Fitting an antibody to a charged site on a ThuA-like protein

How does an antibody grip a surface where acidic and basic side chains lie side by side? A charge that attracts one residue may repel its neighbor, and any polar group taken out of water needs a new partner. This is the problem posed by a site on a ThuA-like domain-containing protein from Acidobacteriota.

The target sequence, possibly a single domain of that protein: MHSATDTFYEWPDYGQMIGAYFDGHPWHQDVRIRVEDKNHPATNRLPDSLTISDEIYQFRDWSRDRVHVLLSLDPASVDLTKDGVHRTDKDFANAWTRTYGSGRIFYTALGHDAAVWRDTRFQQHLLGGIKWAMGVQ

The starting binder, an antibody Fv: VH: EVQLVESGGGLVKPGGSLKLSCAASGFTVNDYHMSWVRQTPEKRLEWVAMIFAGDDLTYYPDSVKGRFTISRDNAKNTLYLQMSSLRSEDTAMYYCARNKYLDSFKYWGQGTLVTVSA VL: DIQMTQSPASQSASLGESVTITCLASQTNSVFLAWYQQKPGKSPQLLIYAVDNLADGVPSRFSGSGSGTKFSFKISSLQAEDFVSYYCQQKYRMIITFGGGTKLEIK

All structures and binding effects described here are computed by a predictive model, and none is measured in a laboratory. H: and L: mark the binder's heavy and light chains, and target residues have no prefix. Numbering is sequential along each chain and follows no antibody scheme. Each mutant is made from, and compared with, the best design so far, called the parent.

What happens with V to D at position L:31, where the CDR-L1 valine rests against P75 and K90? The substitution is computed to be strongly unfavorable, and the parent stays. The mutant cannot be placed reliably on the target, so its contacts are unknown. Aspartate could in principle pair with K90, but a nonpolar group probably suits the proline ring and the lysine's hydrocarbon stem better.

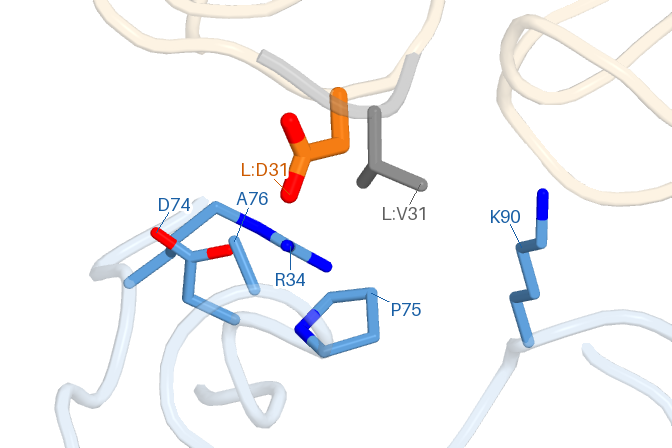
V to D at L:31, overlaid on the parent's pose near R34, D74, P75, A76 and K90, with the old side chain gray, the new one orange and target residues blue. Each close-up shows one of several predicted models, with close polar atoms joined by dashes; the text counts only contacts that most of the models share.

How does A to D at position H:53 fare, given that this CDR-H2 alanine lies against R66? The mutant is expected to be a much weaker binder and is dropped. Its binding geometry is uncertain. One possibility is that repulsion from D65 outweighs any attraction to R66.

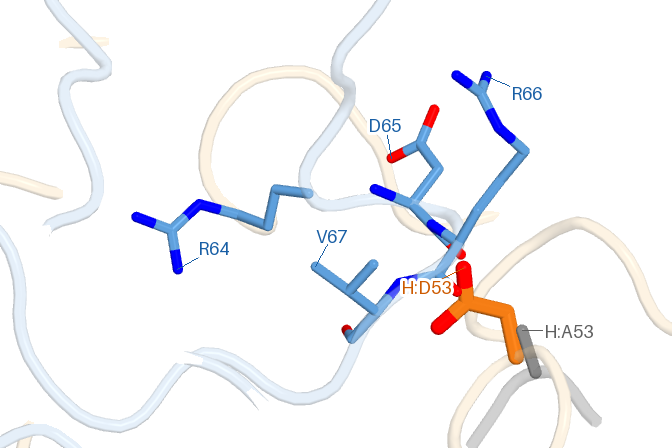
A to D at H:53, overlaid on the parent's pose beside R64, D65, R66 and V67.

In CDR-H3, H:D103 sits close to the like-charged E36. What does D to E at position H:103 do? It underperforms badly in silico and is set aside. No dependable complex emerges, though the longer side chain may hold its charge less comfortably among the target's acids.

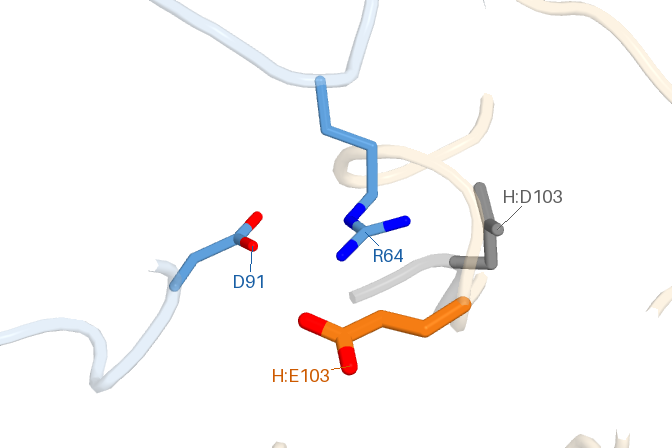
D to E at H:103, overlaid on the parent's pose with R64 and D91.

What about S to R at position L:30, a CDR-L1 serine that only grazes D74? This is predicted to be harmful, so serine remains. The modelled arrangement is too doubtful to show whether a salt bridge forms. Arginine may simply be too large here.

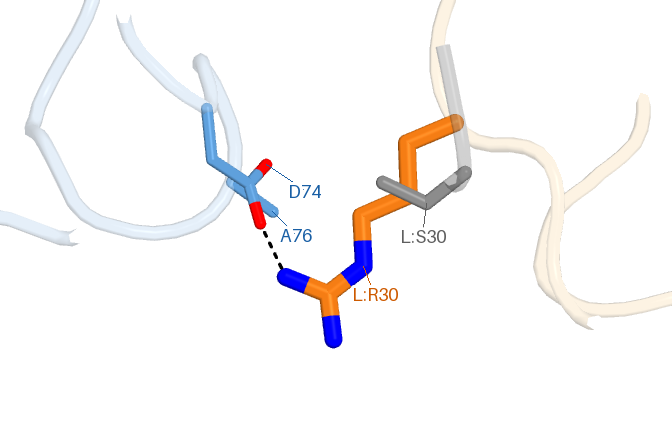
S to R at L:30, with D74 and A76.

What if A to L at position H:53, D to L at position H:103 and S to W at position L:30 come together? The old residues lie by R66, E36 and D74, respectively. The combination is computed to be unfavorable and is not kept. It yields no trustworthy contacts. Added hydrophobic bulk may suit these charged surroundings poorly, but no single substitution can take the blame.

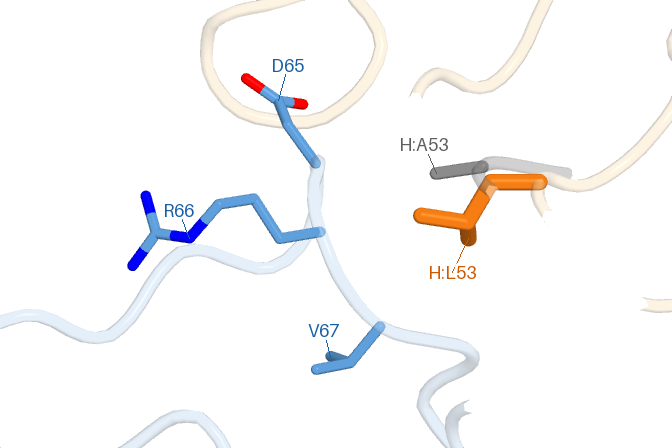
A to L at H:53, one of the combined substitutions, with D65, R66 and V67.

H:D55 in CDR-H2 just brushes T99. What follows from D to E at position H:55? The mutant outperforms the parent in silico and takes its place. Glutamate makes glancing contact with H68, T97 and W132. Its extra methylene may let the charge settle more comfortably, although such light contacts do not clearly explain the gain.

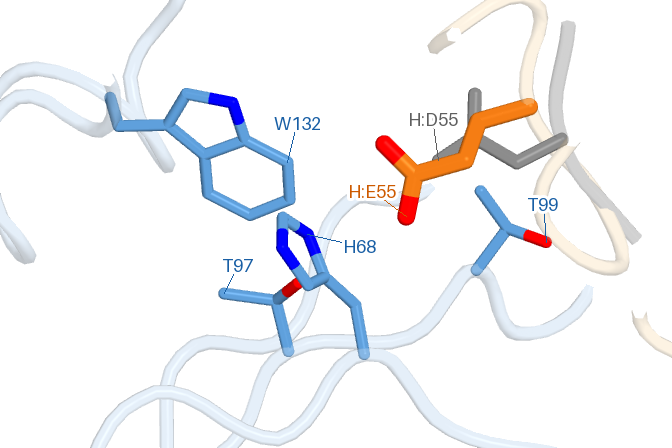
D to E at H:55, with H68, T97, T99 and W132.

In CDR-H1, H:H33 hydrogen bonds to the backbone of R64 and V67, shares a backbone-to-backbone hydrogen bond with D65, and leans on D65 and V67. How does H to N at position H:33 turn out? The mutant is expected to be a much stronger binder and becomes the parent. Asparagine keeps those hydrogen bonds and the packing with D65, giving up the packing with V67. Elsewhere, H:R98 gains a salt bridge to D65, and L:A50 settles against K90. The smaller side chain probably satisfies the same backbone groups while letting the surfaces fit more closely.

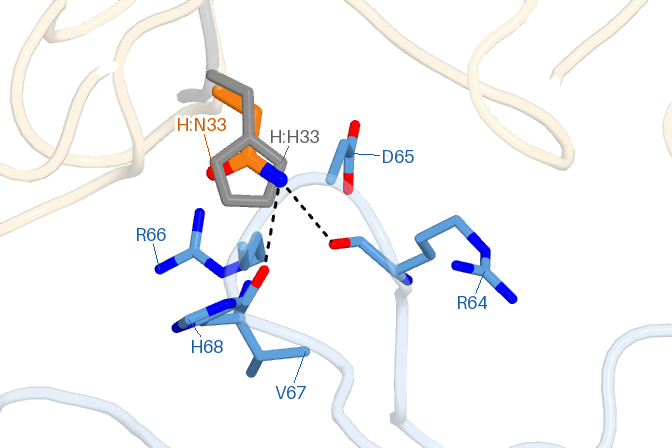
H to N at H:33, with R64, D65, R66, V67 and H68.

What comes of A to Q at position H:53, the alanine touching R66? It is predicted to be harmless but brings no clear gain, so the parent stands. Glutamine still meets R66 and adds a hydrogen bond to the backbone of T99, while L:S30 loses its packing with R34. The new bond may only repay the cost of taking an amide out of water.

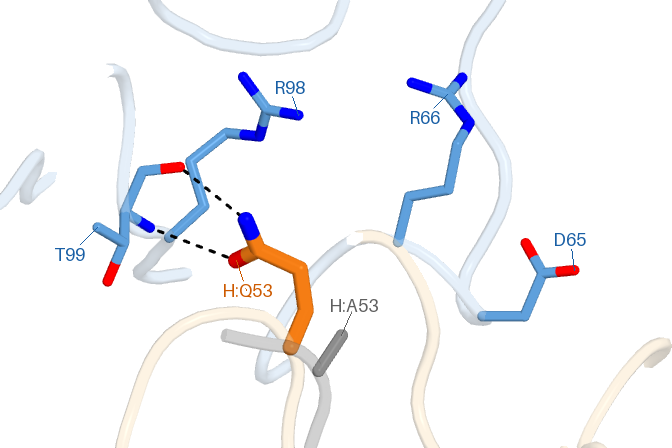
A to Q at H:53, with D65, R66, R98 and T99.

L:Y92 in CDR-L3 hydrogen bonds to D48. What is the effect of Y to W at position L:92? It is computed to be about neutral, and the parent is retained. Tryptophan only skims D48, and the packing between L:S30 and R34 is again lost. This suggests that the tyrosine's hydrogen bond contributes little overall.

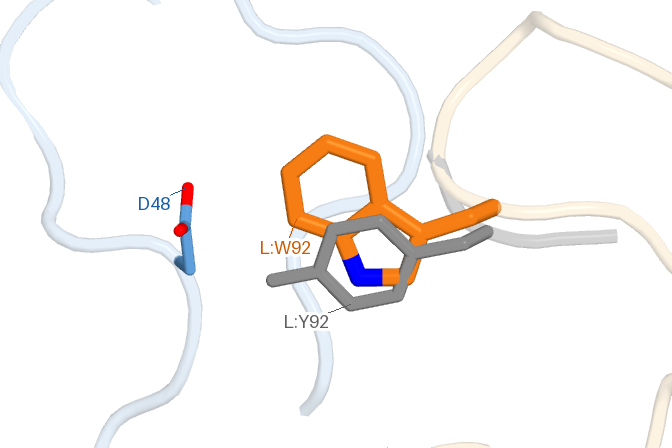
Y to W at L:92, with D48.

And F to Y at position H:52, where the CDR-H2 ring lies against H68? The mutant underperforms in silico and is discarded. Tyrosine keeps the contact with H68, but L:M94 no longer rests on E36. The added hydroxyl may lack a partner or nudge the binder aside, though the contacts leave the cause open.

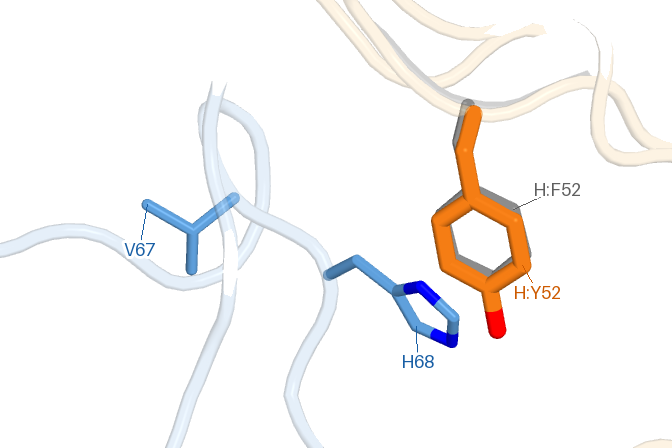
F to Y at H:52, with V67 and H68.

L:F32 in CDR-L1 nestles among R34, E36 and R64. What does F to H at position L:32 bring? Predicted binding is about the same, and phenylalanine stays. Histidine touches those residues only lightly, and L:S30 loses its packing with R34. A more polar ring among charged neighbors may make up for the looser fit.

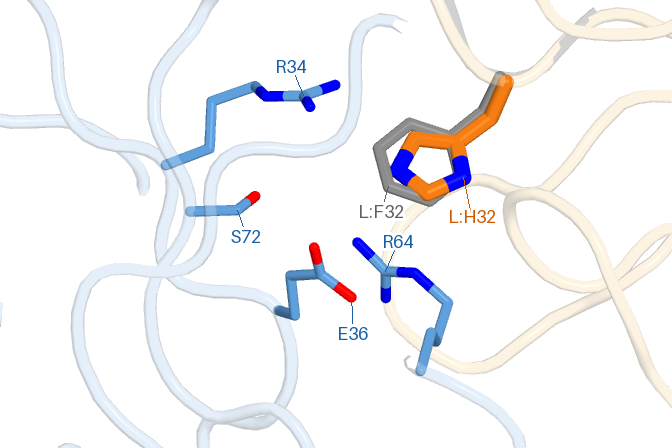
F to H at L:32, with R34, E36, R64 and S72.

What results from combining Y to M at position H:32, A to Q at position H:53 and Y to W at position L:92? In the parent, H:Y32 of CDR-H1 lies along D65 and R66 and hydrogen bonds to R66, H:A53 touches R66, and L:Y92 hydrogen bonds to D48. The set is predicted to be helpful, and all three substitutions pass into the new parent.

Methionine keeps the packing with D65 and R66 without the hydrogen bond. Glutamine touches R66 and bonds to the T99 backbone, tryptophan grazes D48, and L:S30 no longer presses on R34. Flexible methionine might help glutamine fit beside R66. However, although the other two substitutions are neutral singly, methionine is not tested alone, so the credit belongs to the combination.

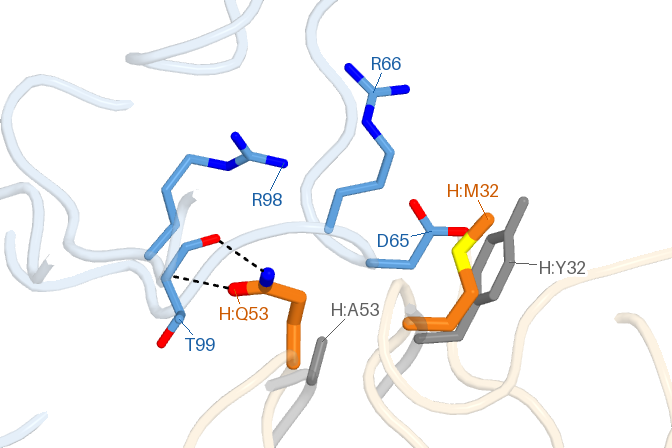
Y to M at H:32 and A to Q at H:53, with D65, R66, R98 and T99.

H:Y59 in CDR-H2 both rests on D37 and hydrogen bonds to it. Where does Y to D at position H:59 lead? The mutant performs about level with the parent in silico and is not adopted. Aspartate finds no lasting contact with the target, which suggests that the tyrosine's contacts are dispensable.

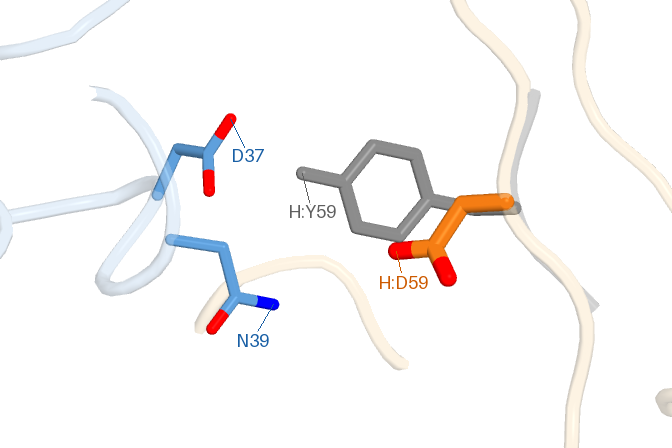
Y to D at H:59, with D37 and N39.

How about S to N at position L:30, whose serine hydrogen bonds to D74 in the current parent? The substitution is predicted to be harmless, without enough benefit to be kept. Asparagine preserves the bond and adds packing with D74. Either small polar residue seems able to serve this aspartate.

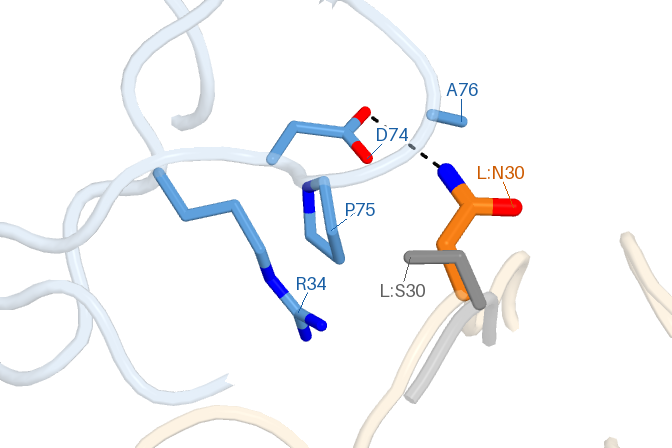
S to N at L:30, with R34, D74, P75 and A76.

L:R93 in CDR-L3 lies against K38 and forms a salt bridge with D48. What does R to K at position L:93 change? The mutant is expected to bind about as well, and arginine stays. Lysine keeps the salt bridge and rests on D48 in place of K38. The positive charge appears to matter more than the group that carries it.

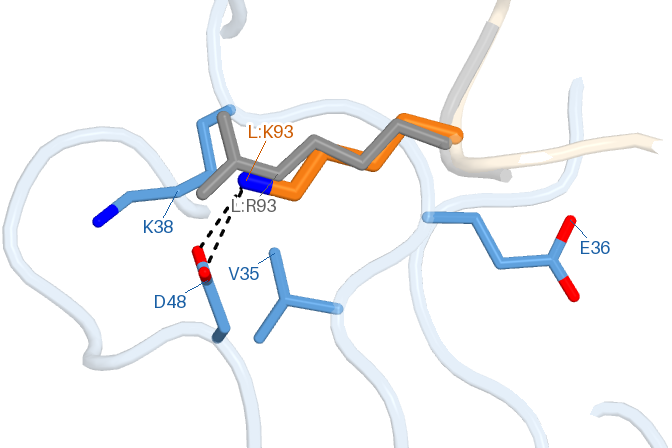
R to K at L:93, with V35, E36, K38 and D48.

The best design overall carries D to E at H:55, H to N at H:33, Y to M at H:32, A to Q at H:53 and Y to W at L:92. It is expected to be a much stronger binder than the starting Fv, and its interface is modelled with confidence.

Its sequence: VH: EVQLVESGGGLVKPGGSLKLSCAASGFTVNDMNMSWVRQTPEKRLEWVAMIFQGEDLTYYPDSVKGRFTISRDNAKNTLYLQMSSLRSEDTAMYYCARNKYLDSFKYWGQGTLVTVSA VL: DIQMTQSPASQSASLGESVTITCLASQTNSVFLAWYQQKPGKSPQLLIYAVDNLADGVPSRFSGSGSGTKFSFKISSLQAEDFVSYYCQQKWRMIITFGGGTKLEIK

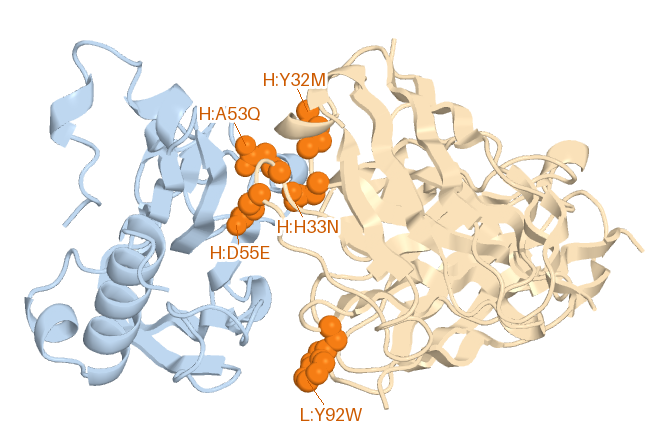
The whole final complex, with the target pale blue, the binder pale orange and side chains that differ from the start as orange spheres.

The predictions favor a binder that fits closely around the target's stretch from R64 to H68. The clearest preference is at H:33, for a compact asparagine that hydrogen bonds to the target backbone, while the basic H:R98 and H:K100 pair with D65. Methionine at H:32 and glutamine at H:53 are favored beside R66, as a set with tryptophan at L:92. Near H68, phenylalanine is preferred to tyrosine at H:52, and glutamate to aspartate at H:55.

On the light chain, the predictions favor nonpolar valine at L:31 against P75 and K90, and a small polar residue at L:30 for D74. Modelled salt bridges join L:D52 to K90, L:K91 to E36, and either arginine or lysine at L:93 to D48. Positions H:59, L:32 and L:92 tolerate the substitutions tried. Aspartate is worth keeping over glutamate at H:103, where it pairs with R64 in the final model despite lying near E36. The predictions argue against aspartate at L:31 or H:53, arginine at L:30, and hydrophobic bulk added at H:53, H:103 and L:30 together. On this mixed surface, an opposite charge nearby is not reason enough to add a charge to the binder.